# Editing a minibinder against a bacterial transketolase C-terminal domain-containing protein

Our target is a bacterial transketolase C-terminal domain-containing protein.

Target sequence: PYTIEIGKANVTREGEDLTIVAIGKMVAVAEETAEKLAEDNVSVEVIDLRSVSPWDKETVLESVKKTGRLIVIDESNPQFNVAGDVASVIGDIGFDYLDGPIKKVTAPDTPVPFAANLEQAYIPNVDKVLDVASELIEDLKTVNS

Starting minibinder: SLEELARELLRIAEEFLEEVEEAAREYPDDEDLQRIYEEIKDLARKARWYVEDYEEGDSEYYRIINQRVYEKLRDLIRDYEEARRRQ

Every structure here is computed rather than measured, and every statement about binding is a prediction from a modeled interface.

## I64V

We begin in the binder's third helix, where I64 rests against the target's S88 and D92, and shorten it to valine. What I64V does to predicted binding is leave it about as is. Valine still reaches D92 but no longer S88, which suggests that this contact matters little. The starting sequence remains our working design.

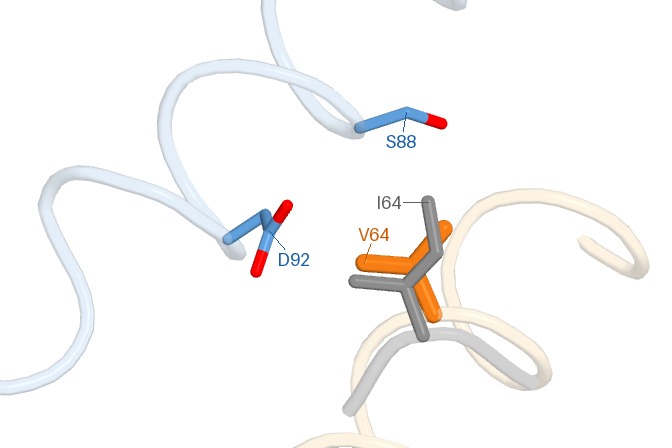
I64V beside target S88 and D92, with the old side chain in gray, the new one in orange and target residues in blue. Only one of the repeated predictions is pictured each time, with dashes for its possible hydrogen bonds; the text follows the consensus of the predictions, so the two can differ.

## L43W

In the binder's second helix, L43 touches the target's F95. Suppose we make it tryptophan. What this variant does to modeled binding, relative to the working design, is reduce it.

W43 still meets F95, and binder K46 gains a hydrogen bond to the backbone of target L98. But binder K46 and K72 both lose F95, and K72 loses its salt bridge to target D96. The bulky ring probably disturbs its neighbors, so we keep leucine.

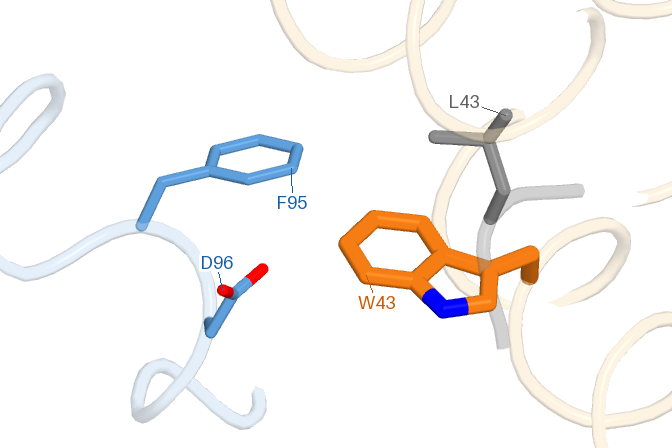
L43W with target F95 and D96.

## L43I

Now the same leucine, still against target F95, becomes its isomer, isoleucine. In silico, the variant's affinity is on par with the working design. I43 has no lasting contact with the target, so touching F95 from here seems optional, and avoiding crowding may matter more. The edit is not carried forward.

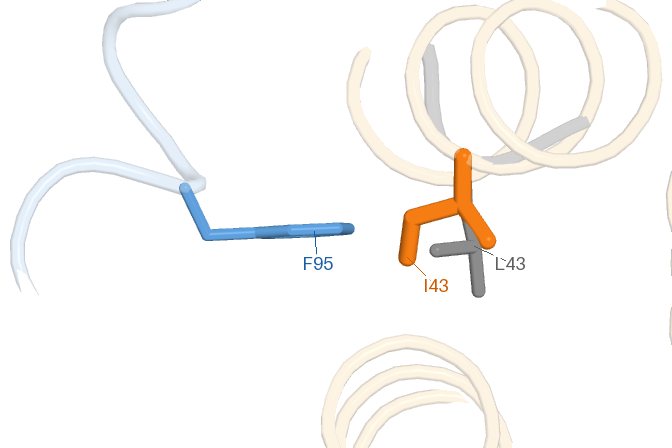
L43I with target F95.

## R68L

Binder R68, in the third helix, lies against target D92 and F95, forming a salt bridge with D92 and a hydrogen bond to its backbone. We replace it with leucine. What R68L does to predicted binding is weaken it.

The complex can no longer be modeled with confidence, so we have no new contacts to read. Leucine's side chain offers neither charge nor hydrogen bonds, which likely makes it a poor partner for an aspartate. Arginine stays.

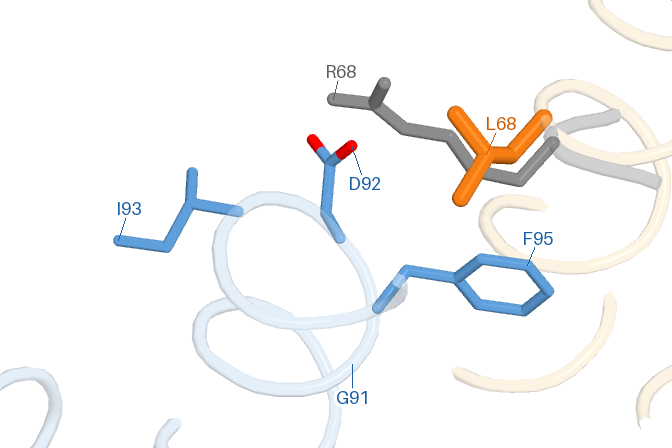
R68L with target G91, D92, I93 and F95.

## W49D

Back in the second helix, binder W49 covers a target loop at D99, G100 and P101. Here we try aspartate. The variant's effect on computed binding is to reduce it, and the binder's placement becomes uncertain.

Glycine and proline offer a surface that suits a broad, flat ring. Aspartate presumably gives up that coverage while bringing a negative charge toward target D99. We retain tryptophan.

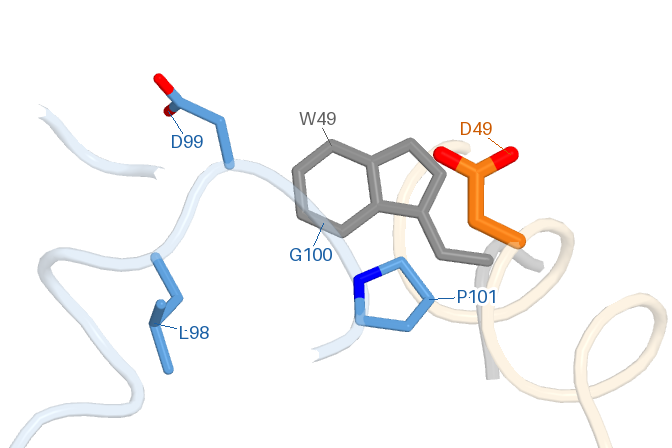
W49D with target L98, D99, G100 and P101.

## I65M

Binder I65, in the third helix, touches target G91 and F95, and the edit turns it into methionine. In silico, affinity improves over the working design.

M65 touches the same residues. Elsewhere, binder R45 and K46 gain hydrogen bonds to the backbones of target D99 and L98, respectively, while binder Y50 leaves target P101. Glycine's lack of a side chain leaves room on the target helix, and a long, flexible methionine may fill it better, letting the binder settle against the loop. I65M joins the working design.

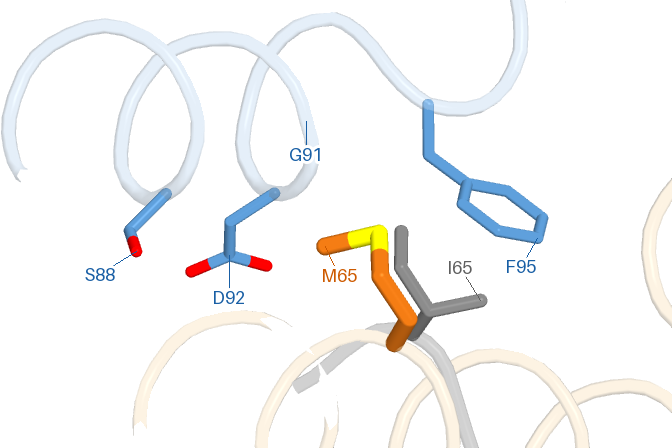
I65M with target S88, G91, D92 and F95.

## E52R

Binder E52 sits in the second helix without any steady partner on the target. We reverse its charge with arginine. What E52R does to modeled binding is strengthen it.

R52 forms a salt bridge with target D139, though it also comes near the like charge of target K103. The new pairing, or simply having less negative charge facing an acidic target, may outweigh that repulsion. We carry E52R forward.

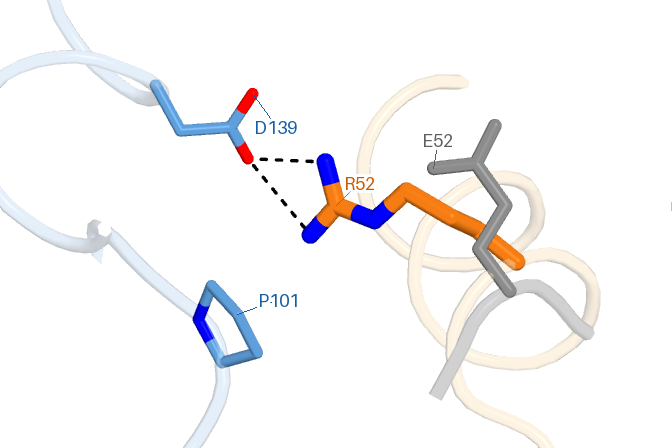
E52R with target P101 and D139.

## Q67R

Binder Q67, in the third helix, also makes no consistent contact with the target, and it too becomes arginine. What this variant does to predicted binding, relative to the working design, is improve it.

R67 makes a salt bridge to target D92, which its neighbor R68 already engages. Extra positive charge around that carboxylate is the likely benefit. Our working design now carries I65M/E52R/Q67R.

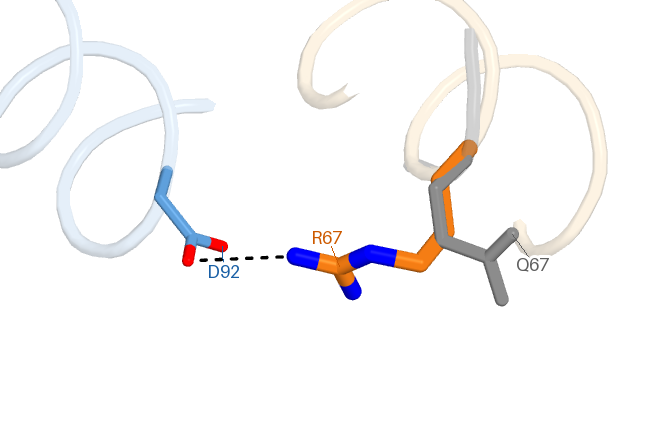
Q67R with target D92.

## Y50W

By this point binder Y50, in the second helix, leans on target F95. We enlarge it to tryptophan. In silico, affinity falls far below that of the working design.

W50 still touches F95, so the contacts don't explain the drop. The larger ring may simply fit awkwardly. Tyrosine stays.

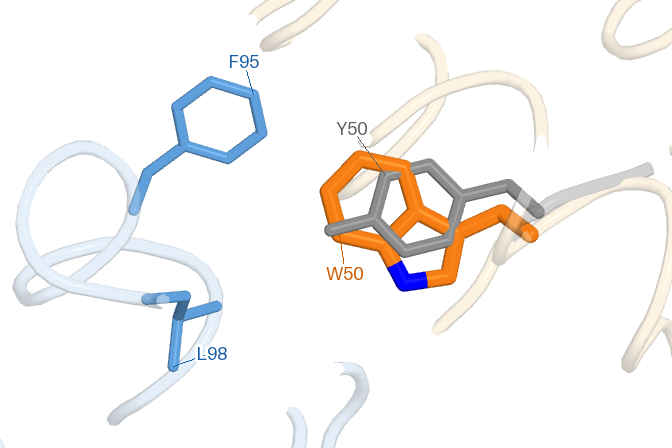
Y50W with target F95 and L98.

## E31P

Binder E31 lies near the start of the second helix, away from the target, and we substitute proline. What E31P does to computed binding is leave it essentially unchanged.

P31 makes no contact either. Proline disrupts the middle of a helix but is often tolerated in the first turn, which may be why it passes unnoticed here. We keep glutamate.

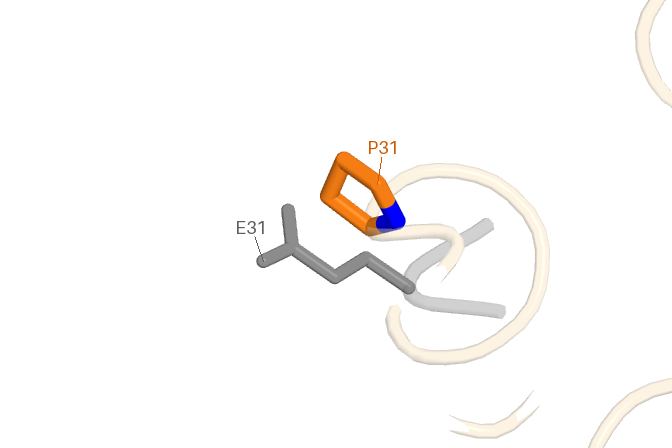
E31P, with no target residue close enough to be drawn.

## R68Q

We return to binder R68, which touches target F95 and holds D92 through a salt bridge and a backbone hydrogen bond. This time it becomes glutamine. Relative to the working design, the variant reduces predicted binding.

Q68 hydrogen-bonds to both the backbone and the side chain of D92 and still touches F95. Binder M65 and K72 even pick up contact with F95. What is missing is the salt bridge. Since leucine and glutamine both fall short, the positive charge appears to matter, and we hold on to arginine.

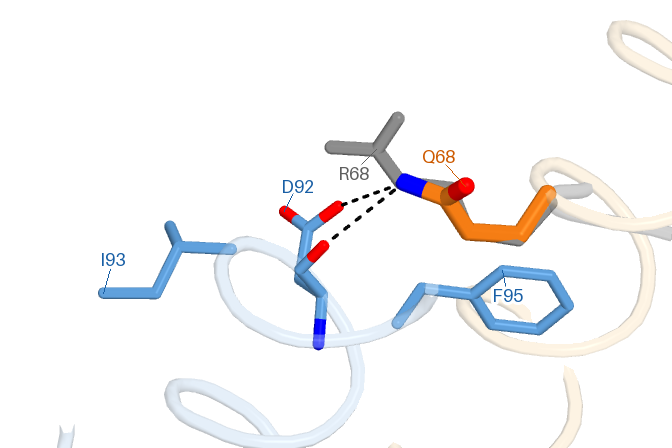
R68Q with target D92, I93 and F95.

## E71R

Binder E71, in the third helix, has no regular contact with the target. We switch it to arginine. In silico, affinity declines sharply from the working design.

R71 finds no partner either, so the contacts leave this unexplained. Perhaps the glutamate helps balance nearby positive charges within the binder, such as R67 and R68. Adding arginine is evidently no general recipe, even against an acidic target, and we leave E71 in place.

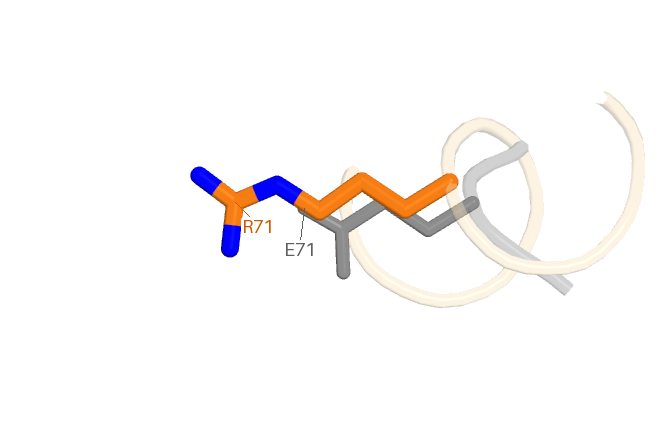
E71R, with no target residue near enough to show.

## K46R

In the second helix, binder K46 lies against target F95 and hydrogen-bonds to the backbone of L98. Arginine keeps the charge while changing the shape. What K46R does to predicted binding is weaken it greatly.

No reliable model of the complex emerges, so any reason is tentative. Lysine's slim chain and compact tip may fit a space that the broad guanidinium group cannot. We keep lysine.

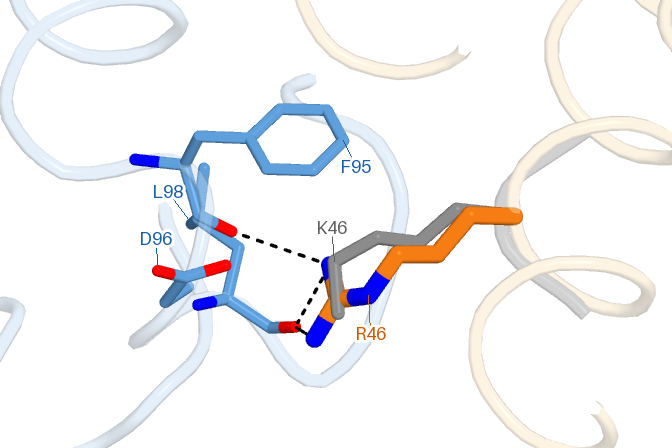
K46R with target F95, D96 and L98.

## M65S

In the working design, binder M65 rests over target G91. We shrink it to serine. What this variant does to modeled binding is reduce it by a wide margin.

S65 loses touch with the target. Binder R52 is also no longer near target K103, but any relief from that repulsion fails to compensate. Taken with isoleucine and methionine, this suggests that the space over G91 needs a hydrophobic side chain with reach. Methionine remains.

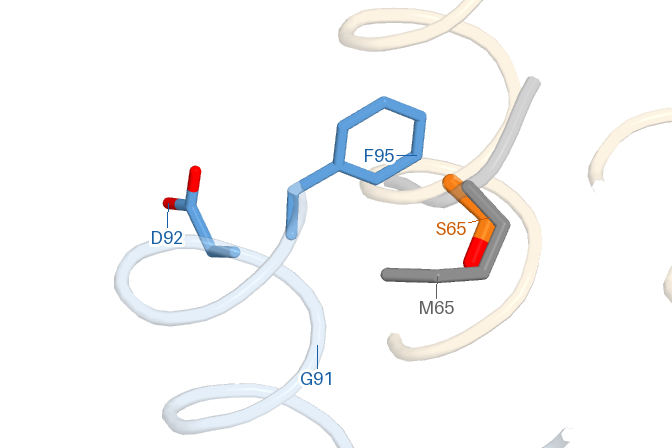
M65S with target G91, D92 and F95.

## W49L

Binder W49 now spans the target loop from L98 through P101. We try leucine, which is smaller but still hydrophobic. In silico, affinity drops steeply relative to the working design.

L49 reaches only P101. Around it, binder K46 trades target F95 for D99, binder Y50 touches P101, and binder D53 comes near the like charge of target E135. With aspartate also faring worse here, the likely requirement is the broad surface of the ring, and hydrophobicity alone seems insufficient. Tryptophan stays.

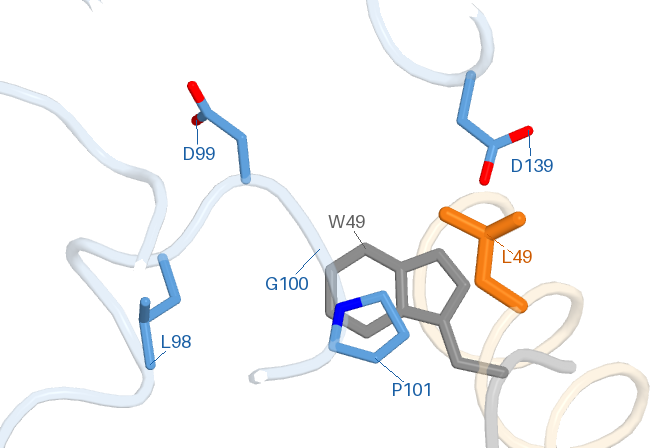
W49L with target L98, D99, G100, P101 and D139.

## Y50V

Consider binder Y50 again, against target F95, and replace it with valine. What Y50V does to predicted binding is leave it roughly where it was.

V50 makes no sustained contact, while binder K46 gains contact with target L98 and binder M65 with F95, which may compensate. As at position 43, the smaller or similarly sized replacement is tolerated where tryptophan is not. The working design keeps tyrosine.

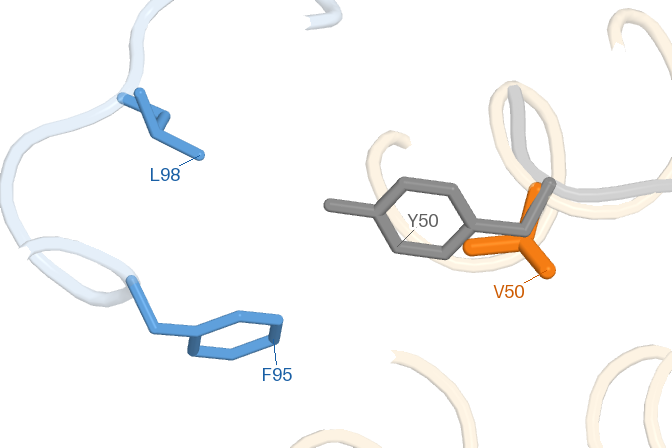
Y50V with target F95 and L98.

## The final design

Our best design is I65M/E52R/Q67R. Its predicted binding is far better than that of the starting design, and its interface is modeled with confidence.

Final sequence: SLEELARELLRIAEEFLEEVEEAAREYPDDEDLQRIYEEIKDLARKARWYVRDYEEGDSEYYRIMNRRVYEKLRDLIRDYEEARRRQ

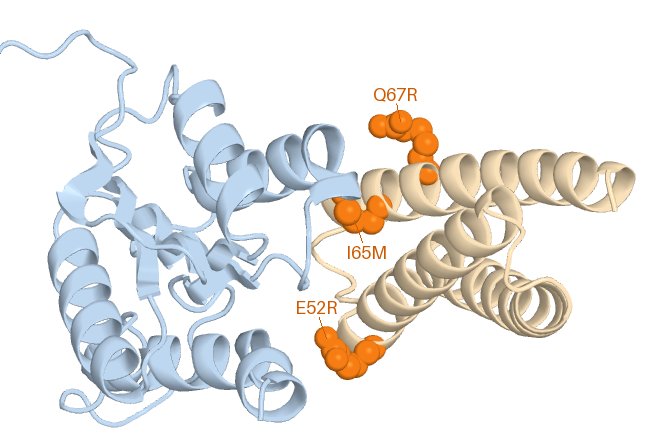
The whole final complex, with the target in pale blue, the binder in pale orange and the side chains that differ from the start as orange spheres.

## What this target wants from a binder

The predictions favor two binder helices laid across the target's A87 to D96 helical stretch and the loop that follows. They favor a broad aromatic ring, W49, over the target's L98 to P101, and a long hydrophobic side chain, M65, over target G91. They favor positive charge at target D92, from binder R67 and R68, and lysine over arginine at binder position 46, between target F95 and the L98 backbone. Arginine is also preferred to glutamate at binder position 52, although its salt bridge to target D139 does not persist in the final model.

Other binder residues support the modeled interface but go untested. D53, D58 and K72 pair with target K103, K104 and D96, respectively. R45 bonds to the backbone of target D99, Y61 touches target A87, and V69 touches target F95.

Binder positions 31, 43, 50 and 64 each tolerate a substitution with little predicted effect. What the predictions disfavor is tryptophan at 43 or 50 beside target F95, smaller side chains at 49 or 65, a neutral residue at 68, and arginine at 46 or 71.